# Substitutions in a nanobody against a DUF6876 protein

The target is a DUF6876 domain-containing protein from Flavobacteriaceae.

Target sequence: MNTERIRHELAGFQATGQLYRYPYFNFIYTDGIKLMAELCKADWLVTDSAIQAMDLMKQSAFVTIDLFKEGDTAKIDYSDGNGNILHRQGYSFTDFPLETFRMYFVNNTLLLPSEY

Starting nanobody, numbered sequentially: QVQLQESGGGLVQAGGSLRLSCAASGTTVGRHNMGWYRQAPGKEREFVAAILRGGITNYADSVKGRFTISRDNAKNTVYLQMNSLKPEDTAVYYCAVDVFDESSGIFEIYWGQGTQVTVSS

Structure prediction before any mutation:
Amino acid sequence: MNTERIRHELAGFQATGQLYRYPYFNFIYTDGIKLMAELCKADWLVTDSAIQAMDLMKQSAFVTIDLFKEGDTAKIDYSDGNGNILHRQGYSFTDFPLETFRMYFVNNTLLLPSEY
Amino acid sequence: QVQLQESGGGLVQAGGSLRLSCAASGTTVGRHNMGWYRQAPGKEREFVAAILRGGITNYADSVKGRFTISRDNAKNTVYLQMNSLKPEDTAVYYCAVDVFDESSGIFEIYWGQGTQVTVSS
């Protein structure tokens, strides 16, 4: 599946109401996040981002998670949704298929913007 | 079948150090999120440390700066270096691995049998 198709499916995804518990750290993820992990082969992004965002809940009840890819490298910006960056994580290598990608973390739940 | 075997526990005086090992079989440690939990008598199992597939490490607040998680892919083993041990670190320590099924999008957790750490004052 190419990048354009993946982006389209994720941007328009509507949740069925099913939620999934990640038992190791007890965060919740949605149908849309499950779909992203399947399409992008990115279980690492689910766990890395949710676990980091759980720590950041001490500072903000709402965390925006923005991935930016530059070639084979990536960074993730965690913000409070008000323009304040809470944390930045760099990756020296990634095979993530999308150039940019956004998620939200709120109420101990990782979700797509289309599911908010 | 995924199997995890902890070792390295024992009795140690406060301020001392221990290194726990978790040898894995039926899976490759470098391809999964792995970590350590602990359970003291009469308490629920609590998170200690994790090393994620993406290379990020995470620690419970109570152990930050004292404990270090690492892995050795050649030995298929995860370690927990425990320094400046306190009596409140006394617990059974469990190694854990999550296995993501890409076709279902579901994480499953496998646990080791545990190794006892006892810190005396």

Every structure and binding outcome here is a computational prediction, not a measurement.

## Mutant 1: F107->L

Q: The binder's F107, in CDR3, lies against target Y22, Y29, D43, V46 and T47. Is binding predicted to be better with F107->L?

A: No, worse. The model cannot place this mutant with confidence. Leucine probably lacks the broad, flat surface needed to fill this tyrosine-lined site. The starting design remains the incumbent, the best so far.

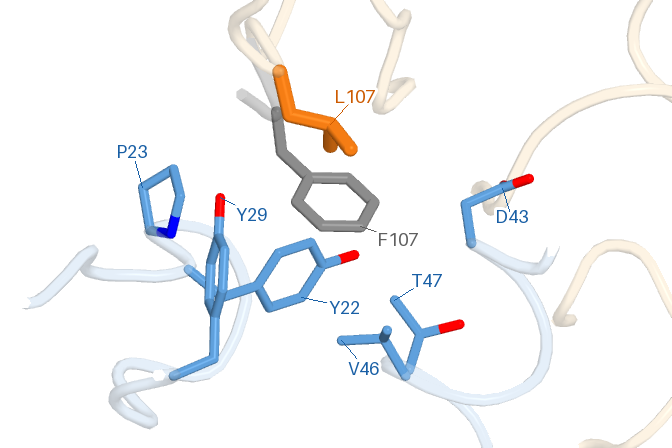
F107->L overlaid on the starting pose near target Y22, Y29 and D43, with the old side chain gray, the new one orange and target residues blue. In every panel, a dashed line is a polar contact in that particular model; the text goes by what most predictions agree on, which may be fewer bonds.

## Mutant 2: E102->Y

Q: In CDR3, E102 forms a salt bridge with target K41. Does E102->Y make a stronger or weaker predicted binder?

A: A stronger one. Tyrosine rests against target K41 and hydrogen-bonds to target D43. Ring packing plus a hydroxyl may be worth more than an exposed salt bridge, especially beside an acidic residue. The incumbent now carries Y102.

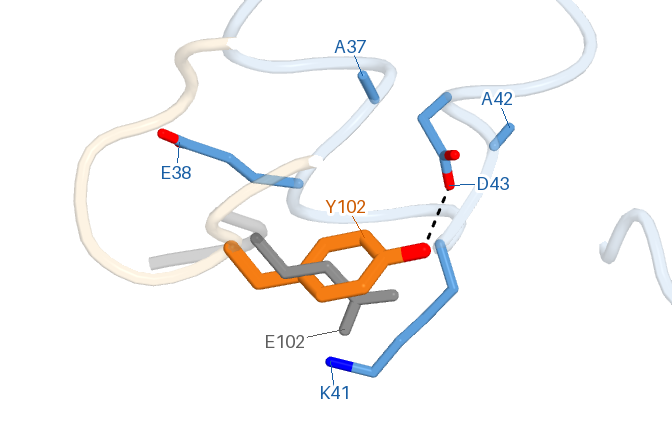
E102->Y beside target E38, K41 and D43.

## Mutant 3: F107->W

Q: Does F107->W, enlarging the ring that meets target Y22, Y29, D43, V46 and T47, compromise predicted recognition?

A: No, recognition is about the same. Tryptophan touches the same residues, suggesting that either aromatic ring fits. The incumbent keeps F107.

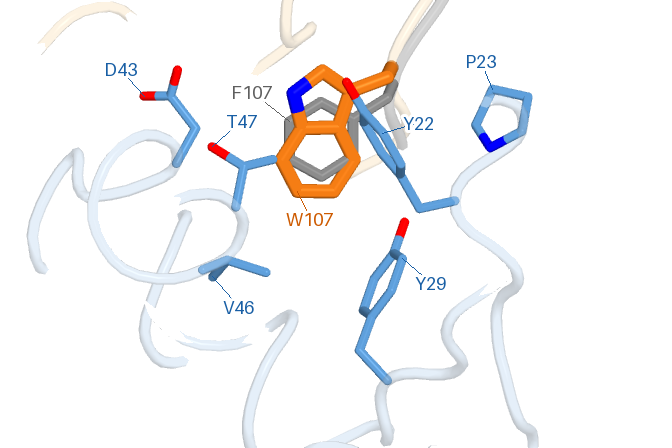
F107->W among target Y22, Y29, D43, V46 and T47.

## Mutant 4: N33->G and Y102->F

Q: The binder's N33, in CDR1, hydrogen-bonds to target T47, while its Y102 engages target K41 and D43. Which way, if any, do N33->G and Y102->F move predicted binding?

A: Downward. Glycine makes no lasting contact, and phenylalanine keeps the packing on target K41 but has no hydroxyl for D43. Either loss could be responsible, and neither substitution is kept.

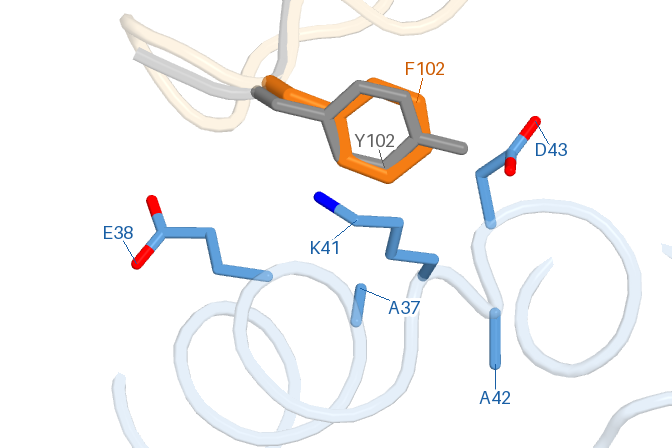
Y102->F beside target K41 and D43.

## Mutant 5: Y102->Q and I106->L

Q: In CDR3, Y102 meets target K41 and D43, and I106 leans on target Y20. Are Y102->Q and I106->L expected to strengthen binding?

A: No, they are expected to weaken it. Leucine still reaches target Y20, but glutamine only grazes target A37, E38 and K41. That casts suspicion on losing the tyrosine, without proving it. The incumbent stays.

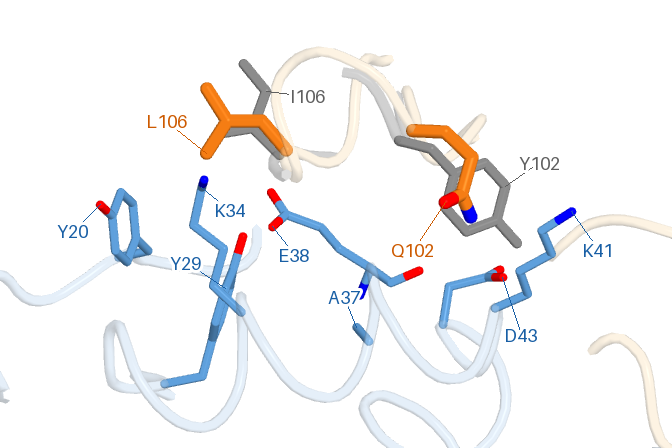
Y102->Q and I106->L near target Y20, A37, E38 and K41.

## Mutant 6: N33->V and F107->W

Q: The binder's N33 hydrogen-bonds to target T47, and its F107 fills the site by target Y22 and Y29. Do N33->V and F107->W weaken or strengthen the modelled grip?

A: They strengthen it. Valine nestles against target Y24 and T47, tryptophan adds contact with target P23, and the binder's G35 backbone hydrogen-bonds to target Y24. Since tryptophan alone was neutral, valine probably makes the difference, offering a nonpolar surface to an aromatic neighbor. Both substitutions carry forward.

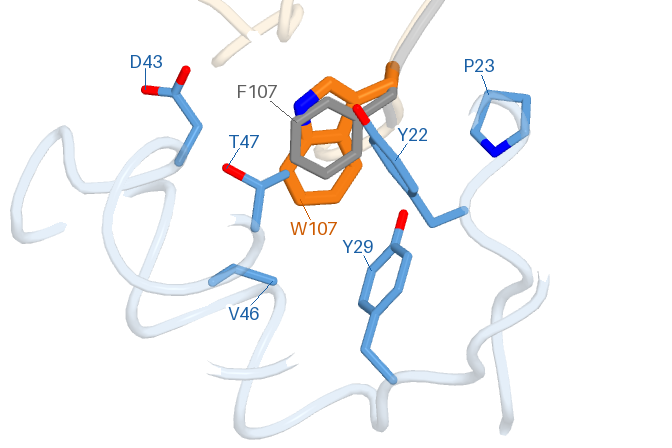
F107->W near target Y22, P23 and Y29.

## Mutant 7: M34->Y, V97->P and F100->P

Q: The binder's M34 (CDR1) and V97 (CDR3) only brush target Y24, while its F100 (CDR3) covers target A37, E38 and D43. Is predicted binding better with M34->Y, V97->P and F100->P?

A: No, far worse, and no reliable pose emerges. The prolines may distort CDR3, or the tyrosine may crowd the nanobody's core, but these effects cannot be separated. None is kept.

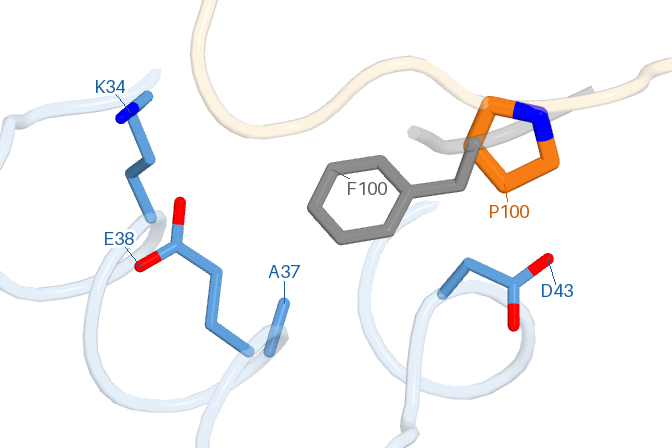
F100->P beside target A37, E38 and D43.

## Mutant 8: W107->F and I109->V

Q: In CDR3, W107 occupies the site by target Y22 and Y29, and I109 touches target P23 and Y24. Do W107->F and I109->V give a stronger or weaker predicted binder?

A: A weaker one. Both smaller residues keep their partners, but the binder's V33, G35 and Y37 lose interactions with target Y24, even as its W111 gains one. Trimming these side chains may change how that tyrosine is seated. The incumbent holds.

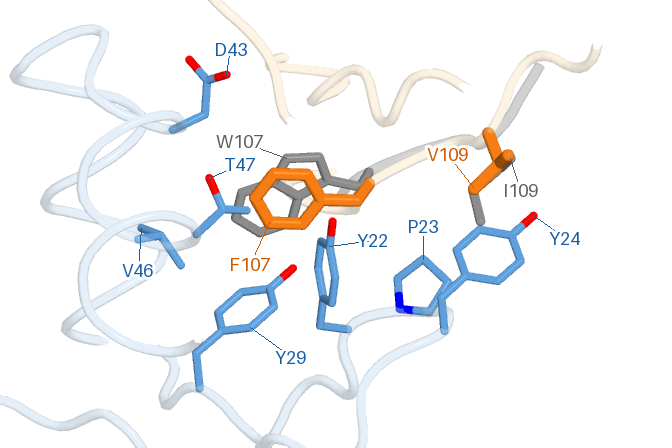
W107->F and I109->V near target Y22, P23, Y24 and Y29.

## Mutant 9: Y102->L and W107->F

Q: The binder's Y102 engages target K41 and D43, and its W107 sits by target Y22 and Y29. Do Y102->L and W107->F compromise predicted recognition?

A: Yes, recognition suffers. Phenylalanine preserves tryptophan's contacts, while leucine reaches target K41 but cannot hydrogen-bond to D43. That bond is a plausible culprit, although the binder's N58 also leaves target F25. Both substitutions are dropped.

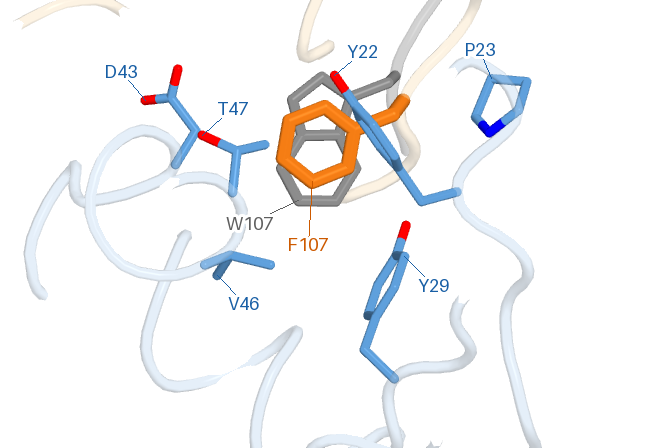
W107->F among target Y22, Y29, V46 and T47.

## Mutant 10: R53->S

Q: In the incumbent, CDR2's R53 lies on target W44 and forms a salt bridge with target D95. In what direction, if any, does R53->S move predicted binding?

A: Upward. Serine hydrogen-bonds to target D48 instead. The contacts alone do not explain the gain, but a long, flexible arginine may cost more to hold in place than it returns. S53 joins the incumbent.

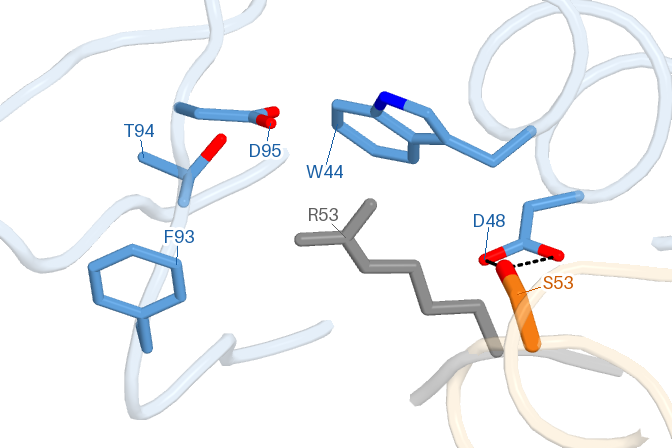
R53->S near target W44, D48 and D95.

## Mutant 11: L52->Y and I56->Y

Q: In CDR2, L52 touches target D48 and I51, and I56 touches target Q89. Are L52->Y and I56->Y likely to strengthen modelled binding?

A: No, they are predicted to weaken it greatly. Both tyrosines reach target I51, and the one at 52 also meets target F25. However, the binder's G35 and F47 lose target Y24, and its N58 loses target F25. The added bulk may push the binder off this aromatic loop. The incumbent is unchanged.

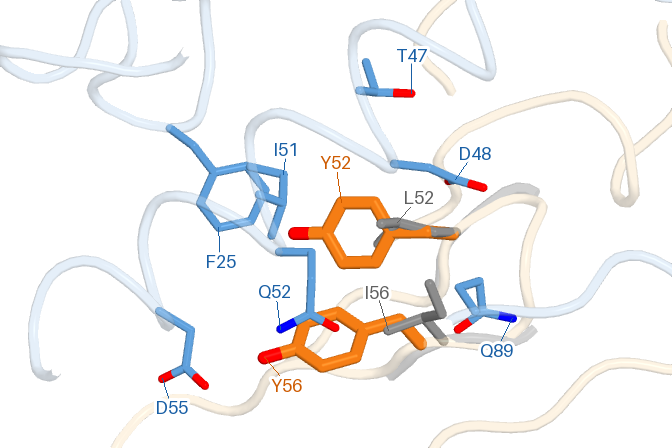
L52->Y and I56->Y near target F25, D48, I51 and Q89.

## Mutant 12: S53->T, G105->R and I109->P

Q: The binder's S53 hydrogen-bonds to target D48, its G105 (CDR3) makes backbone hydrogen bonds with target Y29 and E38, and its I109 touches target P23 and Y24. Do S53->T, G105->R and I109->P loosen or tighten the predicted grip?

A: They loosen it greatly. Threonine meets target W44 and D48, and arginine forms a salt bridge with target E38. Yet the backbone bonds at 105 disappear, proline no longer reaches target Y24, and the binder's G35 and F47 lose it too. Replacing a glycine and inserting a proline could both reshape CDR3. All three are discarded.

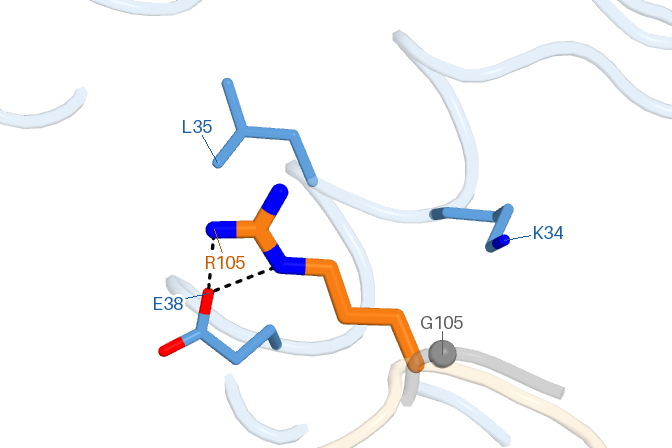
G105->R beside target K34 and E38.

## Mutant 13: L52->N, S53->F and A96->G

Q: The binder's L52 touches target D48 and I51, its S53 hydrogen-bonds to target D48, and its A96 (CDR3) rests on target Y24. Is predicted binding better with L52->N, S53->F and A96->G?

A: Yes, better. Asparagine stays against target I51, phenylalanine finds no steady partner, and glycine makes a backbone hydrogen bond with target Y24. The binder's R31 switches its salt bridge from target D95 to D48, and its V33 trades target T47 for Y22 and F25. The interface seems to settle into a better fit, though no single substitution can take credit. All three enter the incumbent.

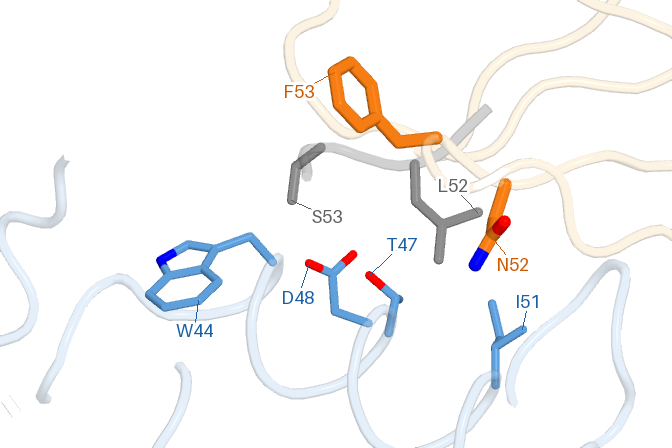
L52->N and S53->F near target W44, D48 and I51.

## Mutant 14: I109->Y

Q: The binder's I109 rests on target P23 and Y24. Is the I109->Y mutant a stronger or weaker predicted binder?

A: A weaker one. Tyrosine additionally reaches target Y22, but the binder's V33 loses target Y22 and F25, and its R31 loses the salt bridge to target D48. The larger ring appears to gain contact at its neighbors' expense. I109 stays.

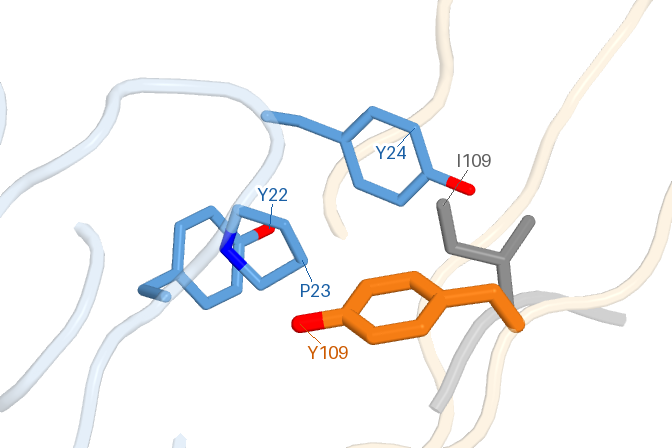
I109->Y beside target Y22, P23 and Y24.

## Mutant 15: V97->F and W107->F

Q: The binder's V97 skims target Y24, and its W107 fills the site by target Y22 and Y29. Do V97->F and W107->F compromise predicted recognition?

A: No, recognition improves. Both phenylalanines keep their predecessors' contacts, and the binder's Y102 gains packing on target E38, while a couple of other contacts fade. This offers no clear explanation, though F97 might support CDR3 from within. Both substitutions carry forward.

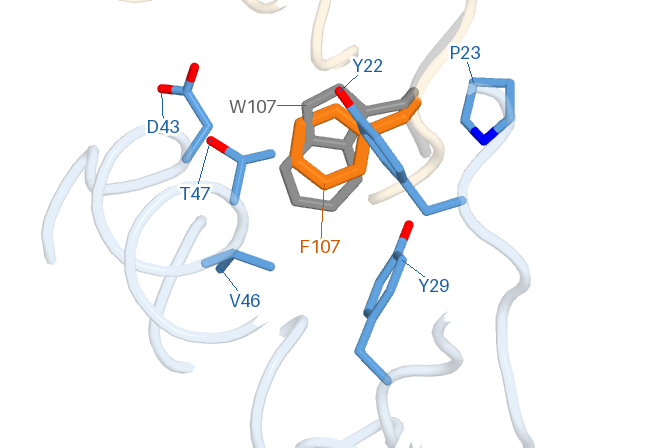
W107->F among target Y22, P23, Y29 and V46.

## Mutant 16: G96->Q and F100->M

Q: The backbone of the binder's G96 hydrogen-bonds to target Y24, and its F100 covers target A37, E38 and D43. Where do G96->Q and F100->M send predicted binding?

A: Downward. Methionine finds target Y29, A37 and D43, but glutamine holds no steady contact. The binder's V33 also loses target Y24 and F25, and its R31 returns from target D48 to D95. Position 96 may have little room for a side chain, though methionine could share the blame. The incumbent stands.

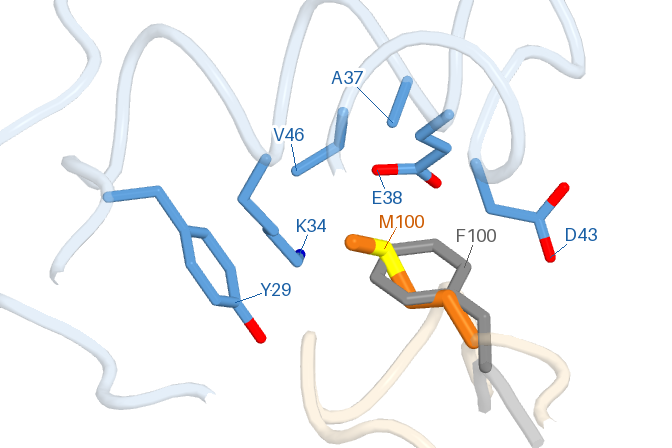
F100->M near target Y29, A37, E38 and D43.

## Mutant 17: V33->N and F97->V

Q: The binder's V33 sits against target Y22, Y24 and F25, while its F97 hardly reaches target Y24. Are V33->N and F97->V expected to strengthen binding?

A: No, weaker binding is predicted. Asparagine replaces that packing with a hydrogen bond to target Y22, and valine at 97 remains peripheral. The result fits a nonpolar preference at 33, without excluding a role for 97. Neither reversion is kept.

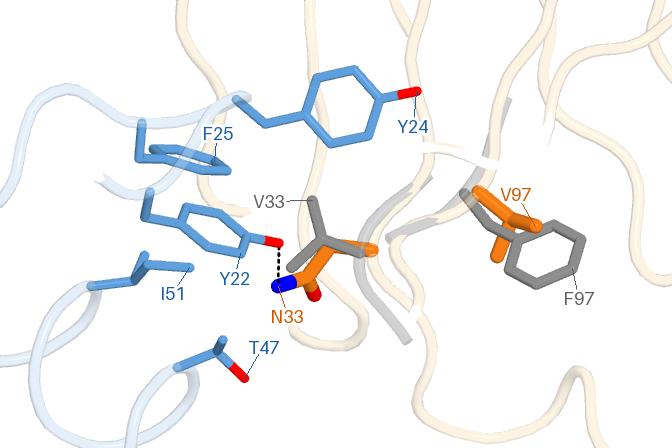
V33->N and F97->V near target Y22, Y24 and F25.

## Mutant 18: F107->L

Q: The binder's F107 now contacts target Y22, P23, Y29, D43, V46 and T47. Does F107->L weaken or strengthen the computed grip in this setting?

A: It weakens it greatly. The binder shifts position, leaving leucine against only target Y24, while its V33 loses target Y22 and Y24. The aromatic ring seems to anchor the whole pose, and the incumbent retains it.

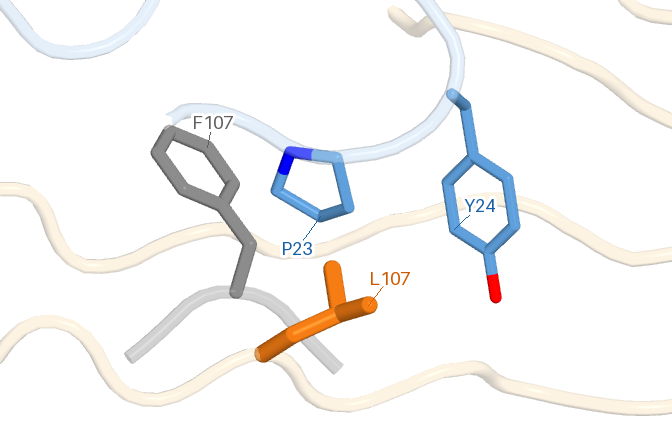
F107->L near target P23 and Y24, with the incumbent overlaid on the mutant's pose.

## The resulting design

The best design overall is mutant 15, which carries N33->V, L52->N, R53->F, A96->G, V97->F and E102->Y relative to the start. It is predicted to bind far better than the starting nanobody, with a confidently modelled interface.

Final sequence: QVQLQESGGGLVQAGGSLRLSCAASGTTVGRHVMGWYRQAPGKEREFVAAINFGGITNYADSVKGRFTISRDNAKNTVYLQMNSLKPEDTAVYYCGFDVFDYSSGIFEIYWGQGTQVTVSS

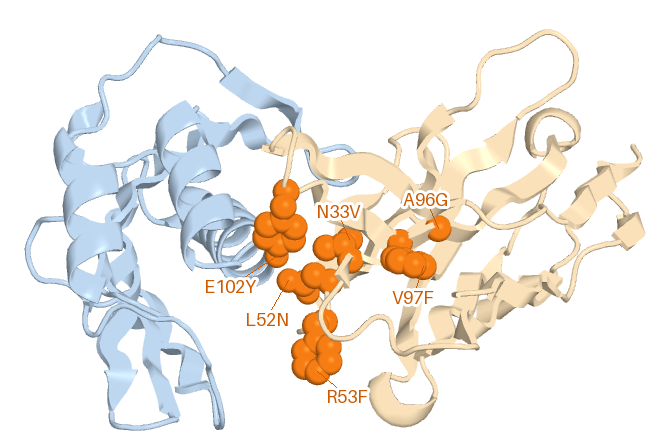
The whole final complex, with the target pale blue, the binder pale orange and side chains that differ from the start as orange spheres.

## What this target wants

The predictions favor an aromatic anchor at binder position 107, phenylalanine or tryptophan, in the site lined by target Y22, P23, Y29, D43, V46 and T47. They also favor tyrosine at binder position 102, where it can lie along target K41 and hydrogen-bond to D43.

The target's Y22–F25 stretch is the other focus. Its rings appear to suit compact, nonpolar partners such as the binder's V33 and I109, with G96 offering a backbone hydrogen bond and framework residues Y37 and F47 closing around target Y24. The binder's F100, G105 and R31–target D48 salt bridge complete the favored arrangement, though none is tested alone.

The predictions argue against leucine at binder position 107, tyrosine at 109 and arginine at 53. With less certainty, because the substitutions come in groups, they also disfavor paired tyrosines at 52 and 56, prolines in CDR3 and long side chains at 96 or 105. A new contact tends to be a poor trade when it disturbs the packing around target Y24 and F25.